The target is a YlxR domain-containing protein.

Target sequence: MRRETGAQGIWSNMEPVRTCVGCRARATRSSLLRVVAKEVIPEDGVPEGRALVVDESATLPGRGAWLHPSRECFHTAVTRRAFGRALRVEGVLDTTTLENRLNGTVNP

Starting minibinder sequence: DDDEEFLEQLIEEMKEIESMAIAVLEEGNKEEMRKMAAFMEDQIEEIEAELEEHRGEIKDKKSEKIEKKFKRIRKFFKKLDKLLEKLKKKASQ

Predicted complex (target, then binder):
Amino acid sequence: MRRETGAQGIWSNMEPVRTCVGCRARATRSSLLRVVAKEVIPEDGVPEGRALVVDESATLPGRGAWLHPSRECFHTAVTRRAFGRALRVEGVLDTTTLENRLNGTVNP
Amino acid sequence: DDDEEFLEQLIEEMKEIESMAIAVLEEGNKEEMRKMAAFMEDQIEEIEAELEEHRGEIKDKKSEKIEKKFKRIRKFFKKLDKLLEKLKKKASQ
């Protein structure tokens, strides 16, 4: 079992960094949302594409993309089609759930 | 330029990781060395993945400025790999 001990000066700056898919800035992982694509299966059982959802605990399987919790970064990523590229998914990506999540997060 | 700025940010991250790794090698205990090694493995893998993805998107791959930055990044990977191996060795002694 590894514990953080005696390294306060060194460890205070040791936070993983990821790239926001919207603004392309490098930022601490804790400042970003992890976004994954989930398969959408309607009642007829035939997959119809994927929906973007926030992986709040970073525990969902699969490839993830990282995003600042802001409408600006979200809209930039949508405009650049960055989610499909980052998640390596083809076809239609439903962004509605992610957008709704961000509306509650970024309200000034 | 956006491509140049992105690559420069990665270089700055690699410099910071190098500085932390050296500090841990000189003054860290074995548990700190293990934590630094795990952190380096995570960040090196992340940076490699970002470089691979970004390389496929760079429009002017033949730019001297861009190629020079890629060459510098490759040198940094070699430095970080050596530091990572030292950390793993010392942590296991």

None of these binders was made or tested, so every structure and every effect on binding described here is a prediction.

The first mutant carried E46D, in the binder's second helix. E46 had rested against target R18 and formed salt bridges with both R18 and R26. The mutant was superior by the score to the starting design and became the template, the best design so far, on which further edits were made. D46 kept all of these contacts, while binder E32 gained a hydrogen bond to target W11 and binder E50 gained one to T19. Aspartate offers the same charge on a shorter side chain, which may have let the helix settle better against the target.

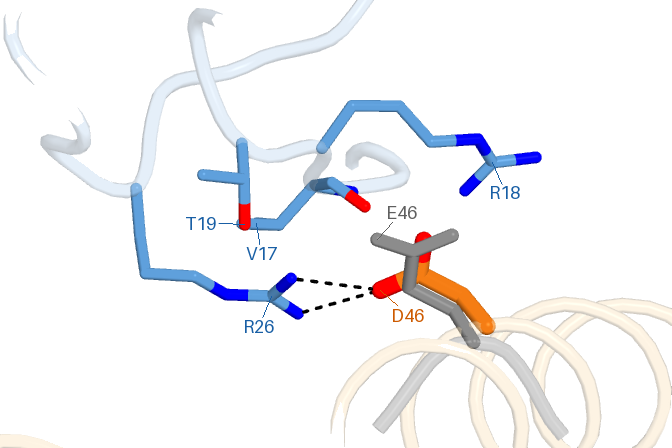
E46D among target V17, R18, T19 and R26, with the old side chain in gray, the new one in orange and target residues in blue. Here and below, any dashes link polar atoms that lie close in one sampled model; the text follows the consensus of the predictions, so the two can differ.

Q43I+E57D changed two residues of the second helix. Q43 had lain against target P16 and hydrogen-bonded to R18 and the backbone of V17, while E57 had formed salt bridges with target R24 and R85. By the score, this mutant was far inferior to the template. It could not be placed reliably on the target. Isoleucine has no side-chain group for hydrogen bonding and aspartate has less reach than glutamate, so either edit could have contributed.

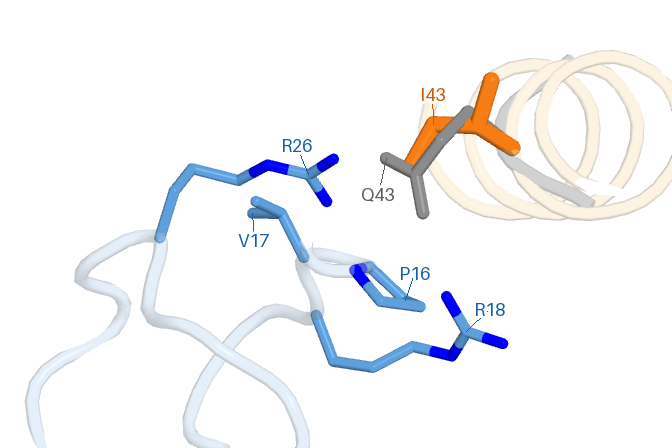
Q43I near target P16, V17, R18 and R26, with the mutant laid onto the template's pose.

Q43V changed the same glutamine alone, again the partner of target P16, V17 and R18. The result was far inferior by the score, and its binding mode was uncertain. Here one edit was enough to do the damage. Valine cannot answer the polar backbone of the target's strand at V17, which suggests that the glutamine amide helped fix the helix in place.

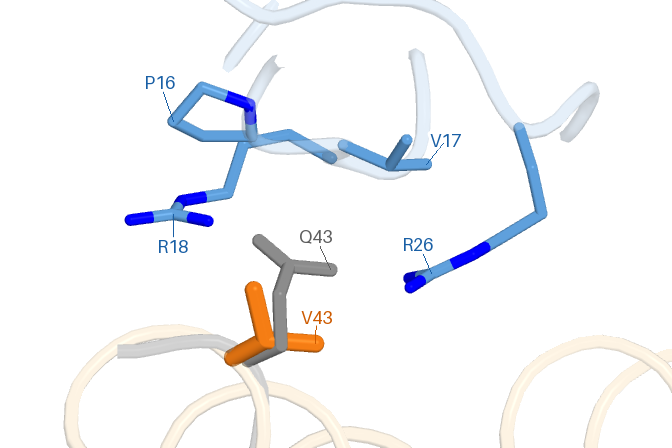
Q43V beside target P16, V17, R18 and R26, superimposed on the template's pose.

E32D+H54V edited opposite ends of the second helix. E32 had touched and hydrogen-bonded to target W11, and H54 had hydrogen-bonded to target R24. The pair proved superior by the score, and both edits entered the template. D32 preserved both interactions with W11, whereas V54 had no persistent partner. In the first helix, binder D3 gained a salt bridge with target R24, and F6 and E13 came against target R26. Removing the histidine may have freed R24 for an acidic partner, but neither edit was tested alone.

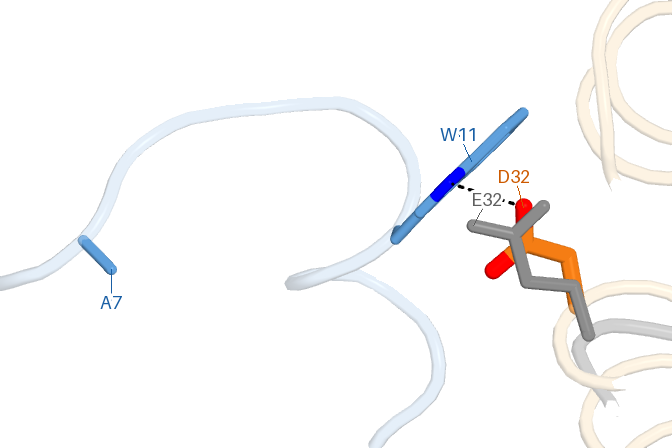
E32D with target A7 and W11.

D42L replaced a second-helix aspartate that had formed a salt bridge with target R18. The score ranked it inferior to the template. L42 only grazed target P16 and R18, so a charge pair had apparently been traded for too little nonpolar contact to make up for it.

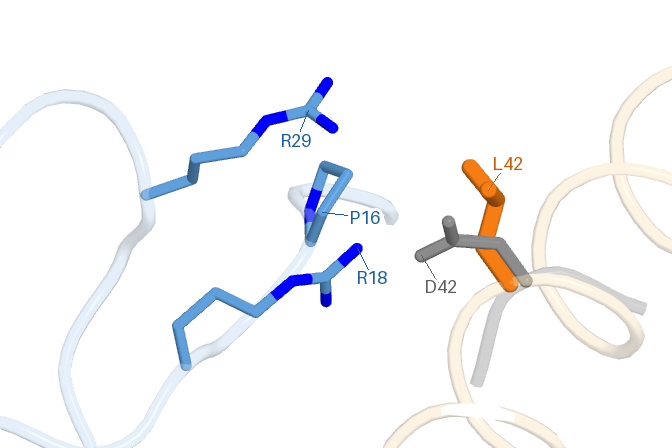
D42L next to target P16, R18 and R29.

L10D+A23F lay in the first helix, where L10 had leaned on target R26 and A23 on target W11. This mutant came out far inferior by the score. D10 found no lasting partner, and F23 met target G6 and I10 instead of W11. Binder E50 gained a salt bridge with R26, but binder F6 lost that arginine and M20 lost target N13. An acid placed near an arginine does not necessarily pair with it, and leucine may have been useful for covering the nonpolar part of that side chain. The bulky F23 could also have displaced the helix.

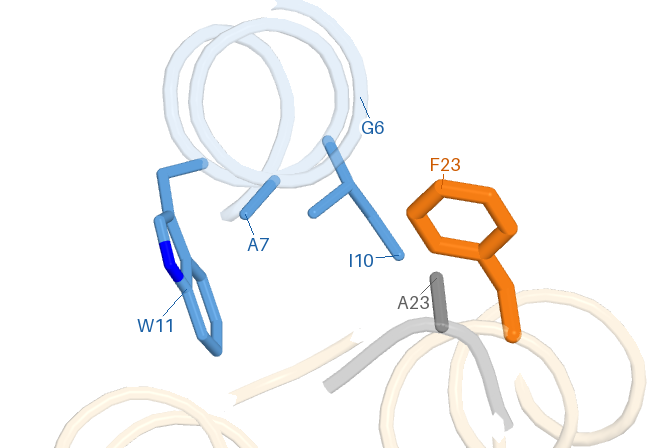
A23F with target G6, A7, I10 and W11.

In L10G+K35R, the edits fell on the leucine against target R26 and on a second-helix lysine that only brushed target M14. It was inferior by the score, and by a wide margin. G10 made no regular contact, and R35 touched M14 as lightly as the lysine had. Binder D42 gained a salt bridge with target R29, but F6 and E13 no longer lay against target R26, and E50 lost its hydrogen bond to T19. Glycine removes a side chain and tends to destabilize helices, making it the likelier cause, though it was not isolated.

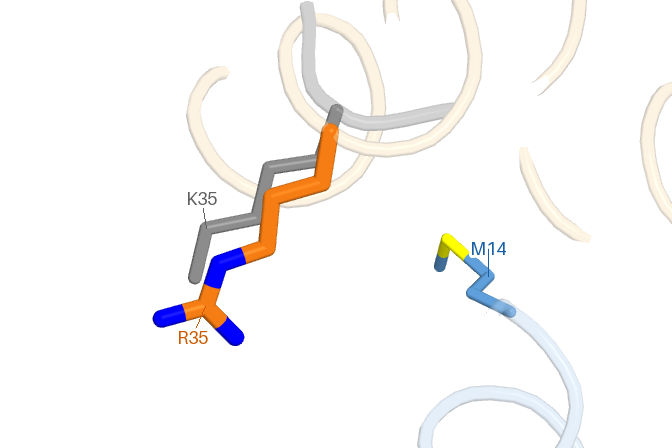
K35R beside target M14.

Q43R+D46L altered neighboring turns of the second helix. Q43 had contacted target P16 and V17, with hydrogen bonds to the V17 backbone and R18, and D46 had bridged target R18 and R26. The score placed the mutant far below the template, and no dependable complex was predicted. Together the edits removed a negative charge and added a positive one beside two target arginines, which probably turned attraction into repulsion.

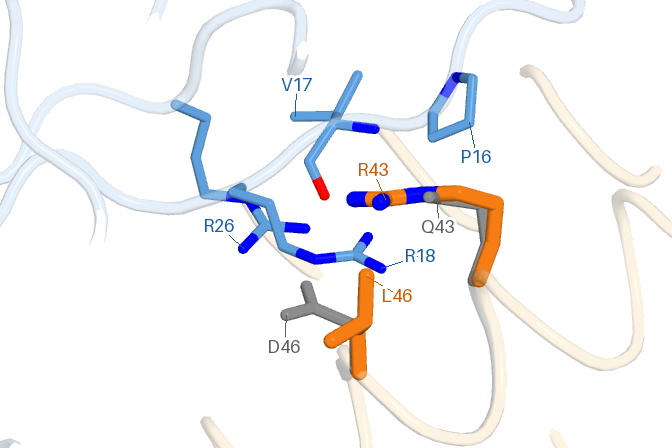
Q43R+D46L near target P16, V17, R18 and R26, laid onto the template's pose.

D42I+E53Q changed two second-helix acids, D42 paired with target R18 and E53 with target R88. The outcome was far inferior by the score, with no well-defined position on the target. Neither replacement can form a salt bridge. This agreed with D42L in suggesting that position 42 needed its charge, although the larger drop could have come from E53Q or from isoleucine's poorer fit in a helix.

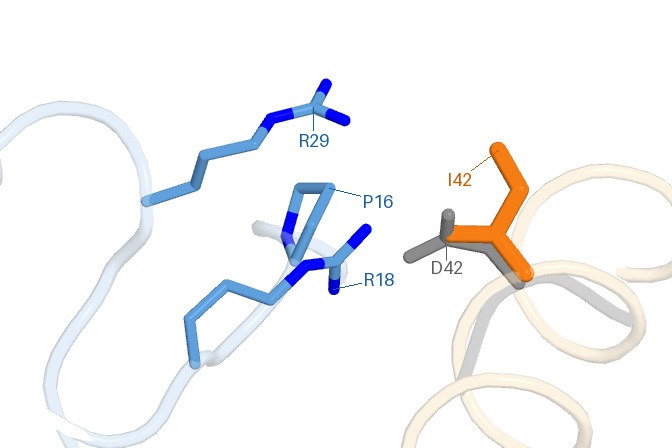
D42I with target P16, R18 and R29, shown on the template's pose.

F6D+E57Q involved one residue from each of the first two helices. F6 had rested on target T19 and R26, while E57 by now made only glancing contact with target R24. The mutant was inferior by the score. D6 formed a salt bridge with R24, as did binder E50, and Q57 just reached target R85. However, binder D3 lost its own bridge to R24, M20 lost target N13, and Q43 no longer nestled against V17. The new charge pairs seem to have displaced an existing one without replacing the surface that the aromatic ring had covered.

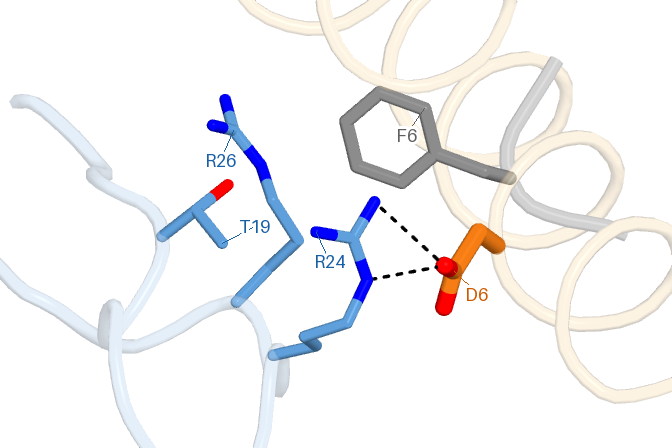
F6D among target T19, R24 and R26.

S19A+E50R combined a first-helix serine that had no regular target contact with a second-helix glutamate hydrogen-bonded to target T19. By the score it was greatly inferior, and its placement was unreliable. E50R is the more plausible cause, since it reversed a charge close to target R26, but an effect of S19A cannot be excluded.

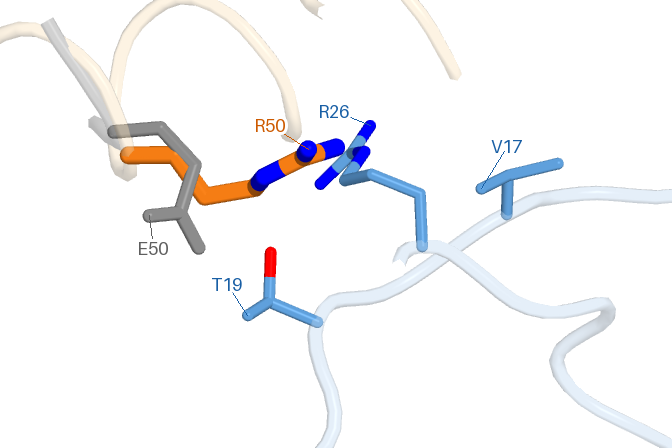
E50R near target V17, T19 and R26, overlaid on the template's pose.

E50L changed only the glutamate that had hydrogen-bonded to target T19. This too was far inferior by the score. L50 still touched T19 but could not hydrogen-bond through its side chain. Binder F6 lost target R26, and binder E53 exchanged its salt bridge with R88 for contact with target A86. Position 50 therefore seemed to need an acidic hydrogen-bond acceptor, and simply filling the space was not enough.

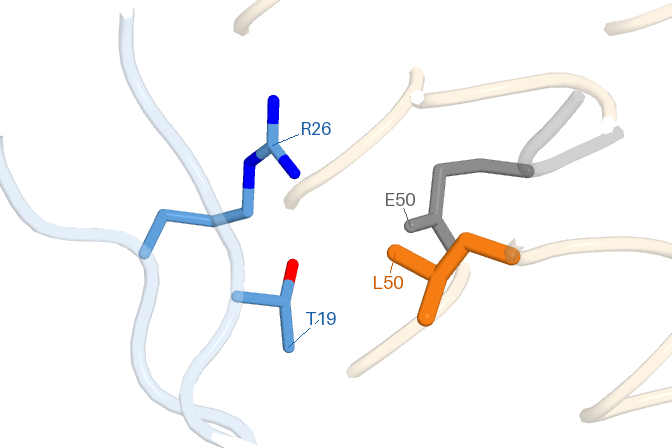
E50L with target T19 and R26.

V24I enlarged a first-helix valine that had lain against target W11. Mutant and template were about level by the score, so the template stayed. I24 kept the contact with W11, and its extra carbon evidently added little.

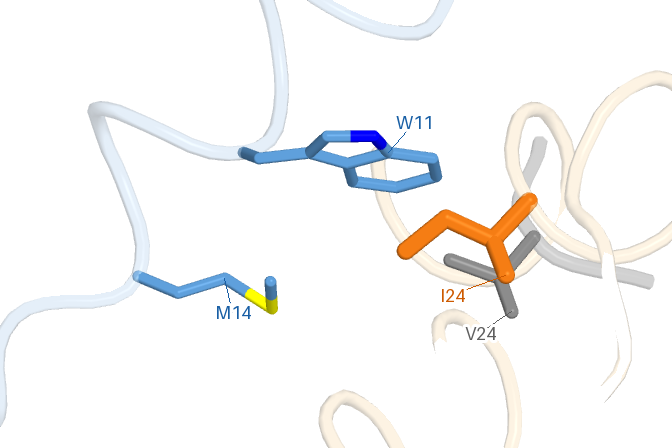
V24I beside target W11 and M14.

V24A trimmed the same valine, the neighbor of target W11. The score was again essentially unchanged, and the edit was not kept. A24 had no consistent target contact, so this position probably contributed little, perhaps because binder A23 and D32 also touched the tryptophan in the template.

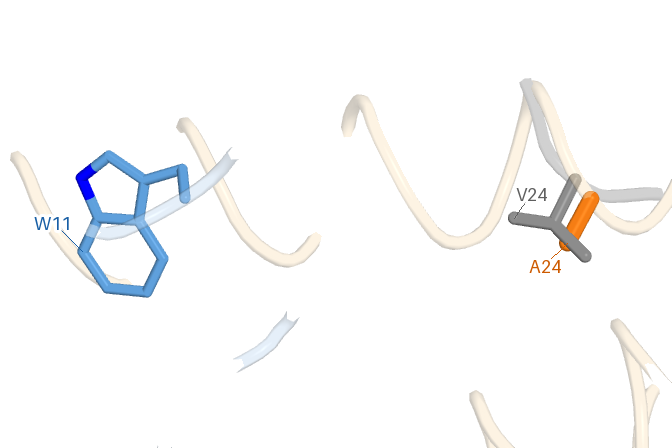
V24A beside target W11.

F39Q+E53D lay in the second helix, where F39 had spanned target M14, E15 and P16, and E53 had paired with target R88. The mutant ranked far inferior by the score, and the prediction settled on no trustworthy arrangement. Glutamine lacks the broad nonpolar face that suits methionine and proline, and the shorter D53 might also have fallen short of R88.

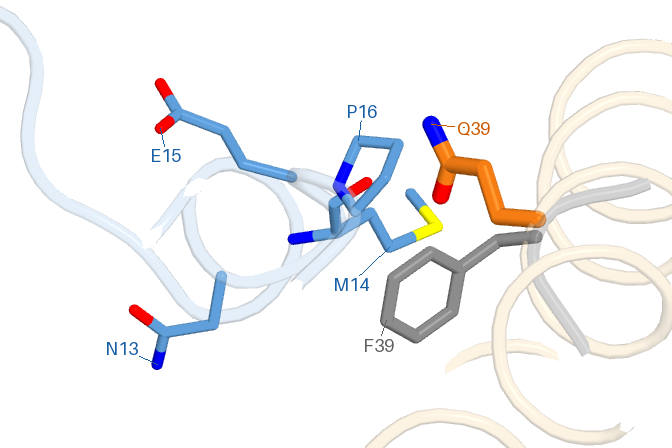
F39Q with target N13, M14, E15 and P16, laid onto the template's pose.

K35A+F39Q paired the same edit of F39, the ring over target M14, E15 and P16, with an edit of the lysine that skimmed M14. Once more the result was far inferior by the score, without a reliable binding mode. Since K35 had made so little contact and both mutants shared F39Q, loss of the ring was the simplest explanation.

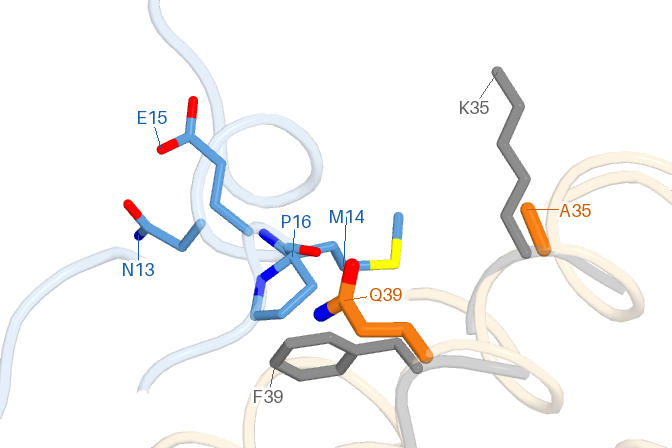
K35A+F39Q near target N13, M14, E15 and P16, superimposed on the template's pose.

E13N+E26K changed two glutamates in the first helix. E13 had lain against target R26 and formed a salt bridge with it, whereas E26 had no stable target contact. The score rated the mutant superior, and it became the template. Binder N13 hydrogen-bonded to R26, and K26 remained without a partner. Binder D2 gained a salt bridge with target R24 and Q9 a hydrogen bond to the R26 backbone, while M20 lost target N13. The smaller amide may have let the helix seat differently, or K26 may have helped the binder's own fold, and the contacts could not separate these possibilities.

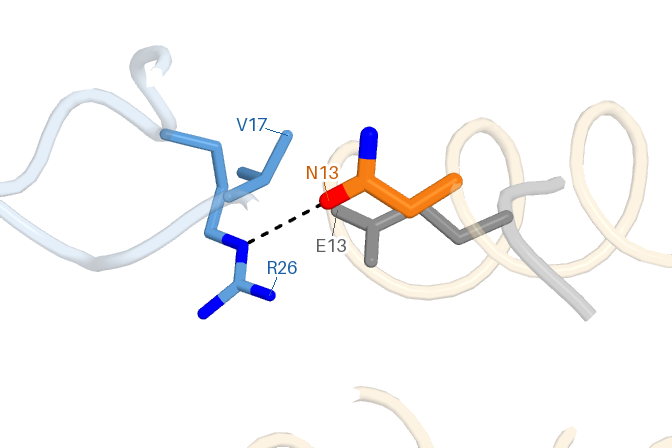
E13N with target V17 and R26.

D2N+F39A edited the first-helix aspartate newly paired with target R24 and the phenylalanine over target M14, E15 and P16. It was far inferior to the template by the score, and its position on the target was unresolved. Alanine would leave that loop largely uncovered, in keeping with both F39Q mutants, though neutralizing D2 may have added to the loss.

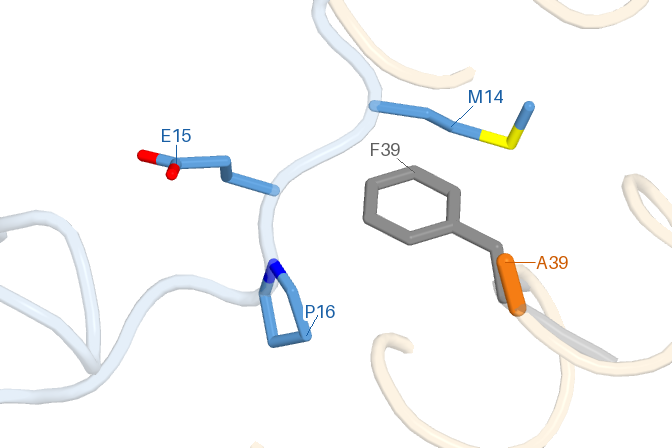
F39A near target M14, E15 and P16, shown on the template's pose.

The best design overall carried E13N+E26K+E32D+E46D+H54V. It was far superior to the start by the score, and its interface was predicted with confidence.

Final sequence: DDDEEFLEQLIENMKEIESMAIAVLKEGNKEDMRKMAAFMEDQIEDIEAELEEVRGEIKDKKSEKIEKKFKRIRKFFKKLDKLLEKLKKKASQ

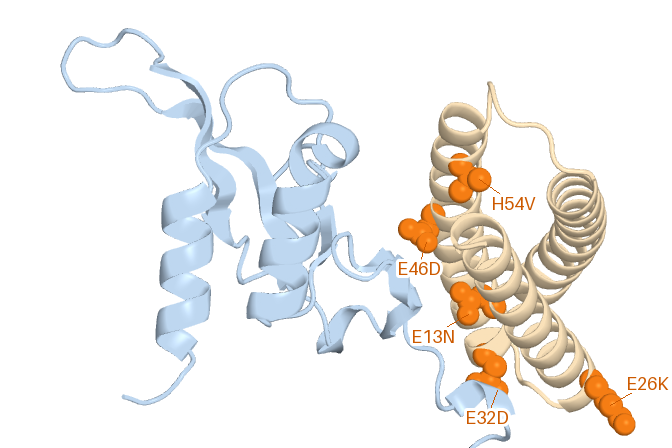
The final complex, with the target in pale blue, the binder in pale orange and side chains that differ from the start as orange spheres.

For this target, the predictions favor a binder that meets the arginines with well-placed acids. Binder D42 paired with target R18, D46 with R18 and R26, D2 and D3 with R24, and E53 with R88. They also favor glutamine at binder position 43, for the backbone of target V17, and glutamate at 50, for target T19. Single edits support the roles of positions 42, 43 and 50 and the preference for aspartate over glutamate at 46, while the other assignments rest on contacts and paired edits.

Nonpolar contacts complete the predicted interface. Binder position 39 appears to need a large ring over target M14, E15 and P16, with M36 alongside at M14. F6 and L10 cover target R26, where a neutral hydrogen-bonding residue at binder position 13 also serves. Binder M20, A23, V24, E27 and D32 surround target W11, and position 24 tolerates both a smaller and a larger side chain.

The predictions argue against aliphatic replacements at 42, 43 and 50, positive charges facing the target's arginines, and loss of the ring at 39. They also discourage trading F6 or L10 for an acid merely because an arginine is nearby.